The target is a DUF1850 domain-containing protein from Pseudomonadota.

Target sequence: MPLCILAAGKTTVLAAAAFTLSWTHSVEKTRWEEDWRVTPAGLELAAARVEGTGAGMEIPDGAVLKDGMWTYHPALPPQEALRLASSGATVGGWMLCADGNCLTIGAEPAEPVEIRGCED

Starting nanobody sequence: EVQLVESGGGLVKPGGSLRLSCAASGFTFSSYSMAWFRQAPGKEREFVSAISFPGILYYADSVKGRFTISRDNAKNSLYLQMNSLRAEDTAVYYCAATTGPQWYKIYTTGDVWGQGTLVTVSS

Co-folded model of the target and the binder:
């Protein structure tokens, strides 16, 4: 099932069943990453990662530290679509990567970007 | 010190609109994921909508297409625009907040809660 990204009136289609969404927290300066899967039930969050700076951060039970990042598995229901609004809480928006193809999302104020699985 | 105060509730006819506001104080607003929950008389509190700290928007199926969540980090405020209101939207609406790696729990609960604002949808 391909991945569709609707931004600024344009649709980008990626032939991918999975993607990584990443960003840097503009205040804490920590790196955050999410692994998503594209399924018939919707977008499923498979894993989340947060940079292990240590100070003042409450790490989820069962998280595993690797290469400076804590990996954990949030219990989030499948999402029909993700809508990404520029919030000012990220440095330069988000990076979405799928099968080696990466694009920057939400770097400038704009209408929310929609990410969803789509039919061929 | 951390406080959330909701406003904007009231009486409205079916098909009408209301805009709820939630003023936040006592924390770094931009680091918090924010949500609206509601509780109708005799029912359990239920999730309505959330906006994560990076800006990802979430909606319960019952409100998709009718409600729009937004935030203004400069004003430390969260908003819920409610359109095409129905009788089943009648409830006390609560603002909630959470932060840190476990912020995904905002779909079911929050660390900080407001006192609520009443929305009544009636003929």
């Amino acid at each position: 099932m391909p991945l569709c990204i609707l931004a600024a009136g344009k649709t980008t289609v990626l032939a991918a069943a999975a993607f990584t969404l990443s960003w840097t927290h503009s205040v804490e300066k920590t790196r955050w990453e999410e692994d998503w899967r594209v399924t018939p039930a919707g977008l499923e969050l498979a894993a989340a990662r947060v940079e292990g700076t240590g100070a003042g951060m409450e790490i989820p039970d069962g998280a595993v530290l690797k290469d400076g990042m804590w990996t954990y598995h949030p219990a989030l229901p499948p999402q029909e679509a993700l809508r990404l609004a520029s919030s000012g809480a990220t440095v330069g928006g988000w990076m979405l990567c799928a099968d080696g193809n990466c694009l920057t999302i939400g770097a400038e104020p704009a209408e929310p970007v929609e990410i969803r699985g789509c039919e061929d | 010190e951390v406080q959330l105060v909701e406003s904007g509730g009231g009486l409205v006819k079916p098909g009408g609109s209301l805009r709820l506001s939630c003023a936040a104080s006592g924390f770094t607003f931009s680091s918090y994921s924010m949500a609206w929950f509601r509780q109708a008389p005799g029912k359990e509190r239920e999730f309505v909508s959330a906006i994560s700290f990076p800006g990802i928007l979430y909606y319960a199926d019952s409100v998709k297409g009718r409600f729009t969540i937004s935030r203004d980090n400069a004003k430390n405020s969260l908003y819920l625009q409610m359109n095409s209101l129905r009788a089943e939207d009648t409830a006390v609406y609560y603002c909630a907040a959470t932060t840190g790696p476990q912020w995904y729990k905002i779909y079911t609960t929050g660390d900080v809660w407001g006192q609520g604002t009443l929305v009544t949808v009636s003929s």

All structures and outcomes described here come from computation, not from measurement.

## Mutant 1: Leu57→Tyr

Leu57, in the binder's CDR2, shares a backbone hydrogen bond with target Arg83 and packs against Arg83, Ala85 and Pro112. The calculation strongly disfavors tyrosine here, so the starting design remains the running best. No reliable pose emerges, perhaps because the ring is too bulky to fit beside the paired backbones.

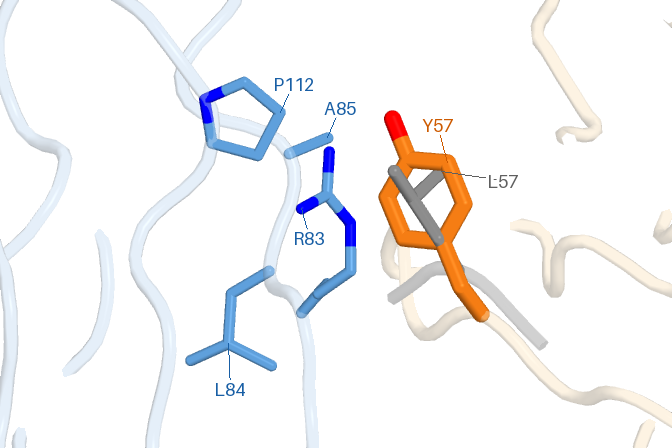
Leu57→Tyr, with the old side chain in gray, the new one in orange, and target Arg83, Leu84, Ala85 and Pro112 in blue. In every panel, a dashed line is a polar contact in that particular model; a bond that most other predictions lack is treated as absent in the text.

## Mutant 2: Leu57→Gln and Tyr104→Phe

The same leucine changes along with Tyr104 of CDR3, which hydrogen-bonds to target Glu34 and rests against Leu45, Ala48, Tyr72 and Pro74. The pair is heavily disfavored and is dropped. The binder cannot be placed with confidence. Either the more polar side chain at 57 or the missing hydroxyl at 104 could be responsible.

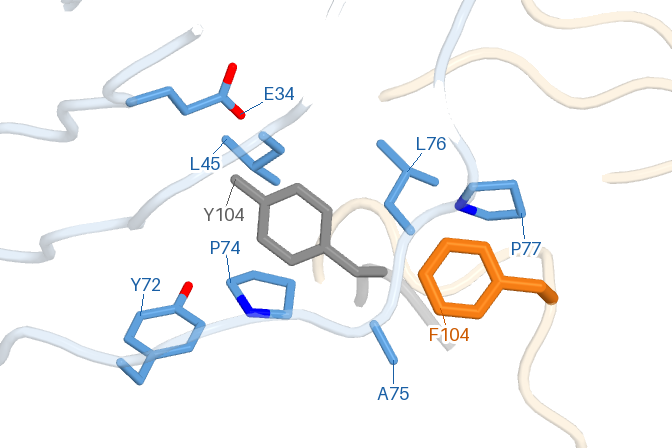
Tyr104→Phe, laid onto the earlier pose beside target Glu34, Leu45, Tyr72 and Pro74.

## Mutant 3: Gly55→Ser and Gln102→Met

Gly55 in CDR2 bonds backbone to backbone with target Ala85, while Gln102 in CDR3 lies against target Pro60. This mutant is strongly disfavored relative to the start. Its pose is uncertain. Close backbone pairing may leave no room for a side chain at 55, although the methionine cannot be excluded as the cause.

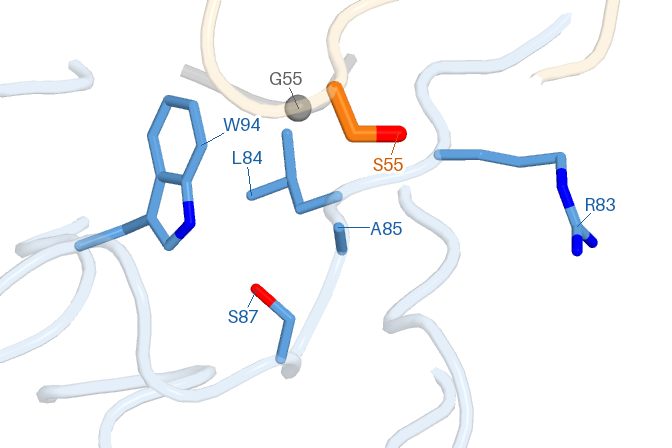
Gly55→Ser near target Leu84, Ala85, Ser87 and Trp94.

## Mutant 4: Ser30→Asp and Gly55→Met

Ser30 in CDR1 only grazes target His25, Val27 and Ala89, whereas Gly55 supplies the bond to target Ala85. The calculation disfavors the combination by a wide margin, and the start is kept. Again no dependable pose results, which fits crowding at 55 without isolating it.

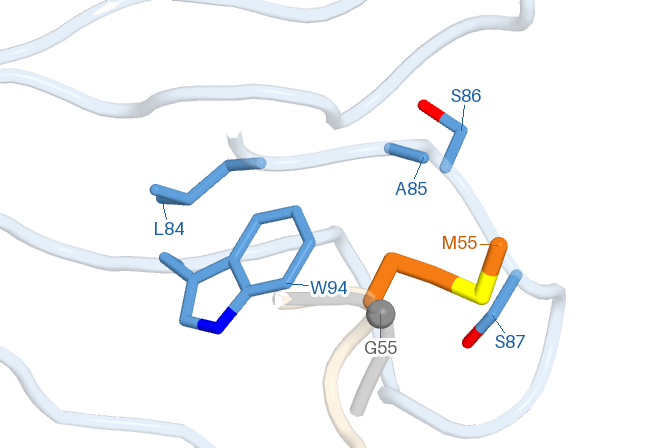
Gly55→Met, superimposed on the earlier pose near target Leu84, Ala85 and Trp94.

## Mutant 5: Phe53→Lys and Tyr104→Val

Phe53 of CDR2 sits against target Trp23, His25 and Trp32, with a backbone hydrogen bond to Ser87. Binder Tyr104 covers the patch around target Glu34. Replacing both is strongly disfavored, and neither change is kept. The model offers no trustworthy pose. A charge among aromatic rings may be costly, and valine probably cannot reach the tyrosine's partners.

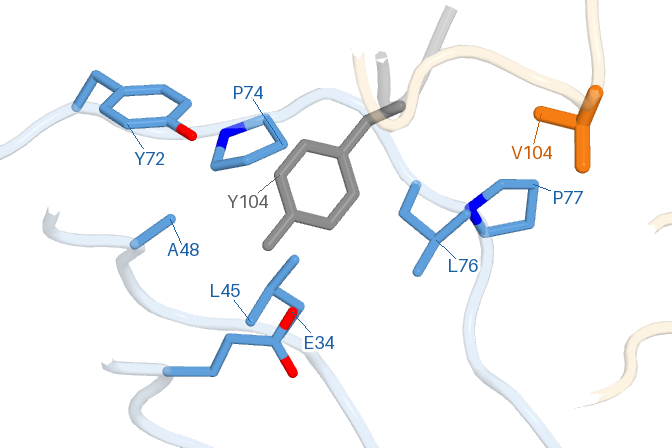
Tyr104→Val, laid onto the earlier pose with target Glu34, Leu45, Tyr72 and Pro74.

## Mutant 6: Pro101→Ala and Gln102→Asp

In CDR3, Pro101 contacts target Val50, Met57, Glu58, Pro60 and Tyr72, and its neighbor Gln102 meets target Pro60. The calculation favors this mutant, which becomes the running best.

Ala101 keeps a backbone hydrogen bond to target Tyr72 but packs only against that residue and Pro60, which binder Asp102 scarcely reaches. Elsewhere, binder Ser30 gains a backbone hydrogen bond to target His25, and binder Ile56 meets target Trp94. Removing the rigid proline may let the loops settle differently, but the two replacements cannot be credited separately.

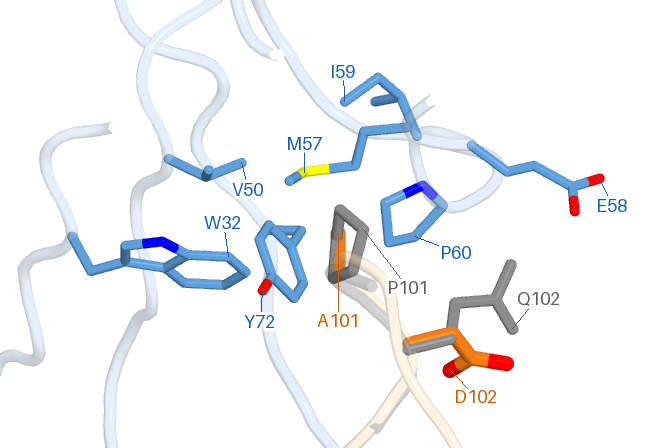
Pro101→Ala and Gln102→Asp beside target Val50, Met57, Glu58, Pro60 and Tyr72.

## Mutant 7: Ser30→Gly and Tyr107→Asn

Ser30 now bonds to target His25, and Tyr107 of CDR3 leans on target Leu76. Against the new running best, the pair is strongly disfavored and is set aside. Gly30 merely brushes target Ala89, and Asn107 hardly meets target Leu76. Binder Ser31 loses its hydrogen bond to target Glu28, while Ala101 trades target Pro60 for Trp32. A looser CDR1 and reduced nonpolar contact at 107 may both contribute.

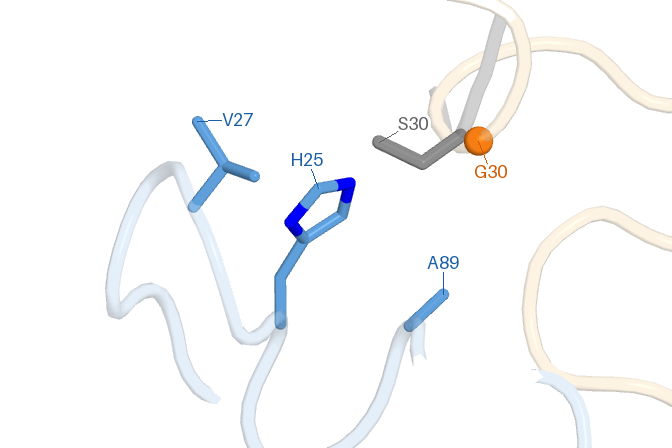
Ser30→Gly with target His25, Val27 and Ala89.

## Mutant 8: Ser31→Tyr and Gly55→Trp

Ser31 in CDR1 hydrogen-bonds to target Glu28, and Gly55 pairs with the backbone of target Ala85. The mutant is heavily disfavored, leaving the running best unchanged. No confident placement is found. Serine, methionine and tryptophan at 55 share this result, suggesting a need for glycine, although each comes with a second replacement.

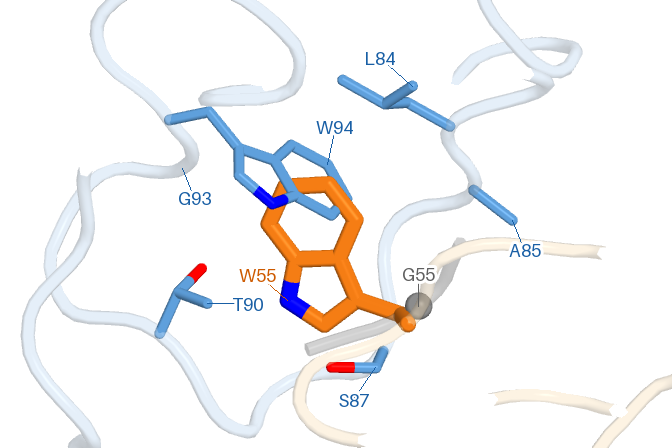
Gly55→Trp, overlaid on the earlier pose near target Leu84, Ala85, Ser87 and Trp94.

## Mutant 9: Ser31→His

Here Ser31, the partner of target Glu28, changes alone. The calculation is essentially indifferent, and serine stays. His31 preserves the hydrogen bond and adds packing against target Glu28 and Met57, while binder Ala101 reaches target Trp32. These gains may be offset in the framework, where Asp61 approaches the like charge of target Glu80 and Asn73 loses its bond to the backbone of target Ser87.

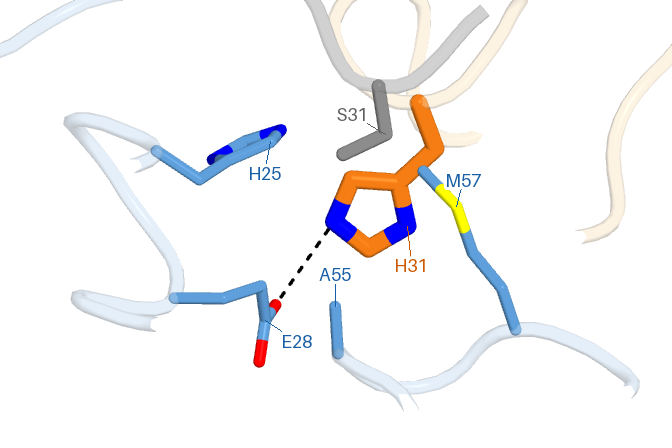
Ser31→His beside target His25, Glu28 and Met57.

## Mutant 10: Phe53→Lys and Tyr107→Gly

Phe53 faces target Trp23, His25 and Trp32, and Tyr107 covers target Leu76. By a large margin, the calculation disfavors this mutant, and it is discarded. With no reliable pose, the cause remains open: lysine may suit the aromatic patch poorly, and glycine leaves no side chain to cover the leucine.

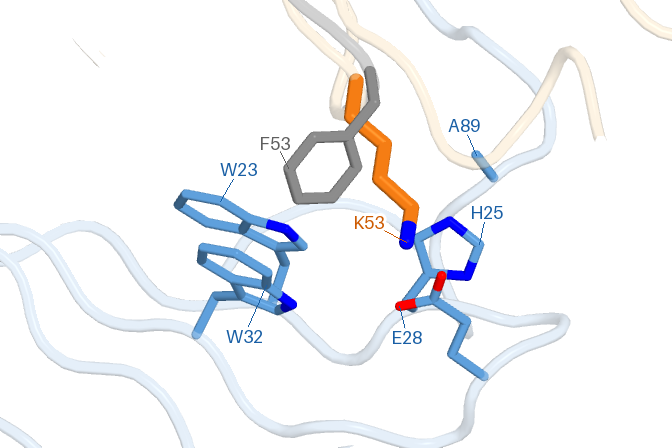
Phe53→Lys, placed on the earlier pose among target Trp23, His25, Glu28 and Trp32.

## Mutant 11: Pro54→Ala and Tyr58→Leu

Within CDR2, Pro54 packs against target Trp23 and Trp94 and makes a backbone hydrogen bond to Ser87, while binder Tyr58 touches target Gln79. The pair is favored and is carried into the running best.

Ala54 retains contact with target Trp23, and Leu58 finds target Leu76. Binder Phe53 exchanges target Trp23 for Met57, while binder Ile56 and Tyr59 gain target Trp23 and Arg83, respectively. The hydrogen bonds from binder positions 53, 54 and 73 to target Ser87 disappear. Rearranged packing plausibly outweighs their loss, though neither replacement is tested alone.

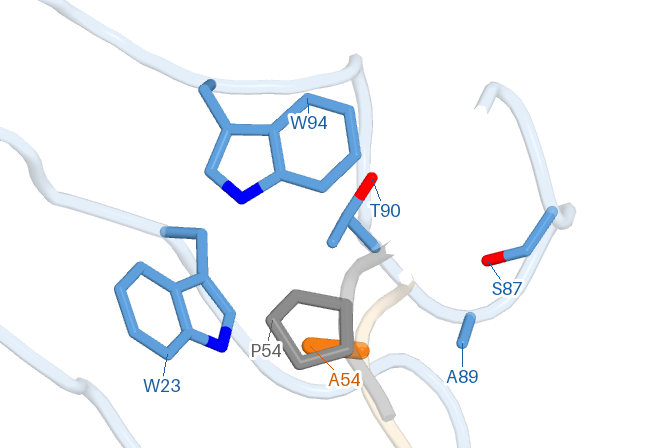
Pro54→Ala with target Trp23, Ser87 and Trp94.

## Mutant 12: Tyr107→Ile

In the running best, Tyr107 lies against target Leu76 and Pro77. The calculation favors isoleucine, and the replacement is kept. Ile107 has the same partners, so the contacts alone do not explain the gain. A compact aliphatic group may fit this nonpolar loop more comfortably than tyrosine, while offering a surface that asparagine and glycine lack.

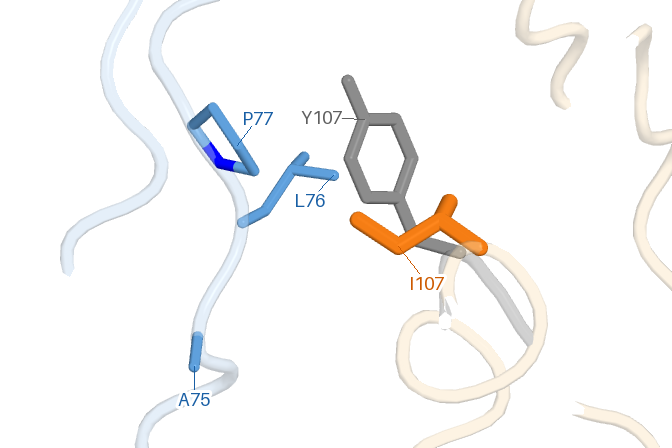
Tyr107→Ile beside target Ala75, Leu76 and Pro77.

## Mutant 13: Asp102→Trp

By this stage, Asp102 in CDR3 contacts target Pro60, Tyr72 and Pro74. Tryptophan is strongly disfavored, so aspartate remains. Trp102 keeps the first two partners but loses target Pro74, and binder Ile56 parts from target Trp23. That loss in another loop suggests that the large ring shifts the binder as a whole.

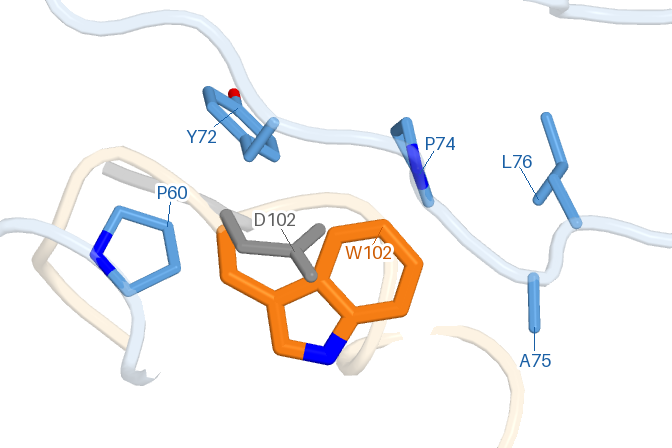
Asp102→Trp near target Pro60, Tyr72 and Pro74.

## Mutant 14: Phe53→Gln

Phe53 now rests on target His25, Trp32 and Met57. Glutamine is neither favored nor disfavored to any clear degree, and the running best keeps phenylalanine. Gln53 holds target His25 and Met57 but gives up Trp32. An aromatic ring therefore seems dispensable here, and any harm from the earlier lysine may have come from its charge.

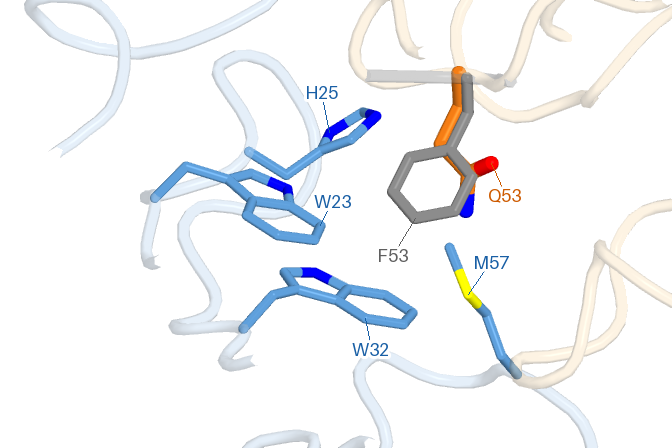
Phe53→Gln among target Trp23, His25, Trp32 and Met57.

## Mutant 15: Ser30→Asn

Ser30 of CDR1 makes only glancing contact with target His25 and Val27 in the running best. The calculation rates asparagine about level with serine, and it is not adopted. Asn30 forms a backbone hydrogen bond to target His25 and packs against Val27. These additions may count for little because they lie at the edge of the interface.

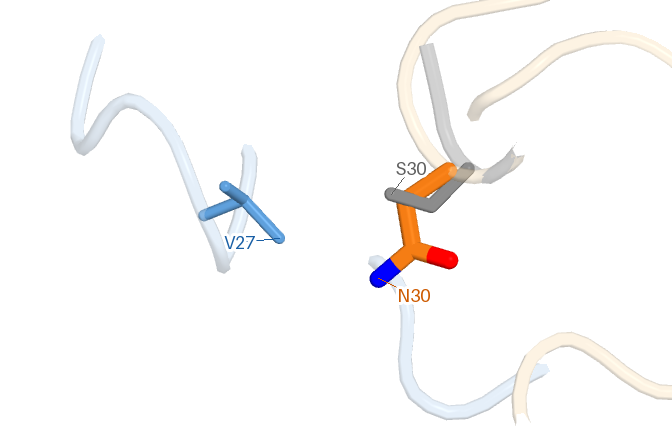
Ser30→Asn next to target Val27.

## Mutant 16: Ala54→Gly and Tyr104→Phe

Ala54 sits against target Trp23 and Trp94, while Tyr104 bonds to target Glu34 and contacts Leu45, Pro74 and Leu76. This mutant is strongly disfavored and is not retained.

Gly54 only skims its surroundings, and Phe104 keeps the nonpolar partners but loses target Glu34. Binder Ile56 and Asp102 separate from target Trp23 and Pro74, respectively, although framework Arg71 gains target Ser87. The missing methyl group, the missing hydroxyl or both could account for the decline.

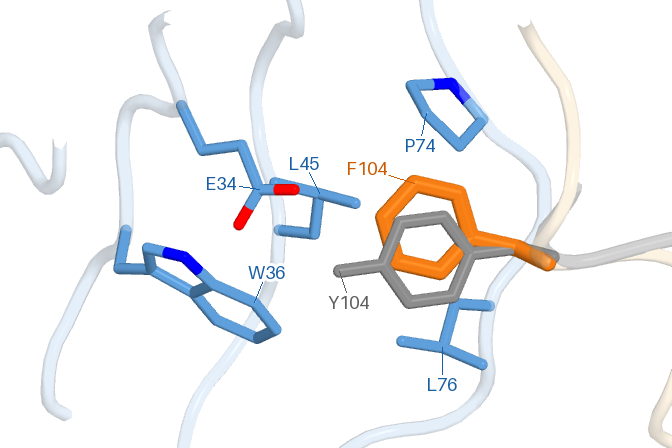
Tyr104→Phe with target Glu34, Trp36, Leu45, Pro74 and Leu76.

## The resulting design and the target's preferences

The best design overall is mutant 12, which the calculation favors strongly over the start and models with a confident interface. It carries Pro54→Ala, Tyr58→Leu, Pro101→Ala, Gln102→Asp and Tyr107→Ile.

Final sequence: EVQLVESGGGLVKPGGSLRLSCAASGFTFSSYSMAWFRQAPGKEREFVSAISFAGILLYADSVKGRFTISRDNAKNSLYLQMNSLRAEDTAVYYCAATTGADWYKIITTGDVWGQGTLVTVSS

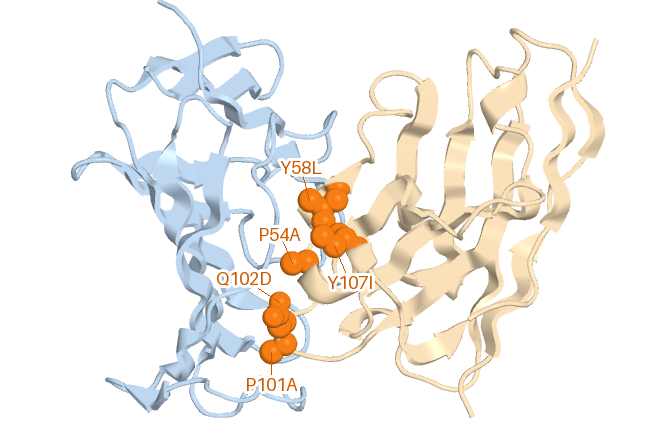
The final complex, with the target in pale blue, the binder in pale orange and the side chains that differ from the start as orange spheres.

The predictions favor an interface carried by CDR2 and CDR3. In CDR2, Gly55 and Leu57 pair with the backbone of target Ala85 and Arg83 and are best left unchanged. A small nonpolar Ala54 and an aliphatic Ile56 cover target Trp23 and Trp94, while binder position 53 accepts phenylalanine or glutamine. Framework Lys64 adds a salt bridge to target Glu80.

In CDR3, the predictions favor the compact pair Ala101 and Asp102 near target Tyr72, and isoleucine at 107 against target Leu76 and Pro77. Tyrosine appears to suit binder position 104, offering a hydroxyl to target Glu34 and a ring to the nonpolar residues nearby, although it is never replaced alone. Extra CDR1 contacts bring no clear predicted benefit.

The clearest things to avoid are tyrosine at binder position 57 and tryptophan at 102. Evidence from paired replacements also argues, less firmly, against side chains at 55, lysine at 53, glycine at 54, and asparagine or glycine at 107.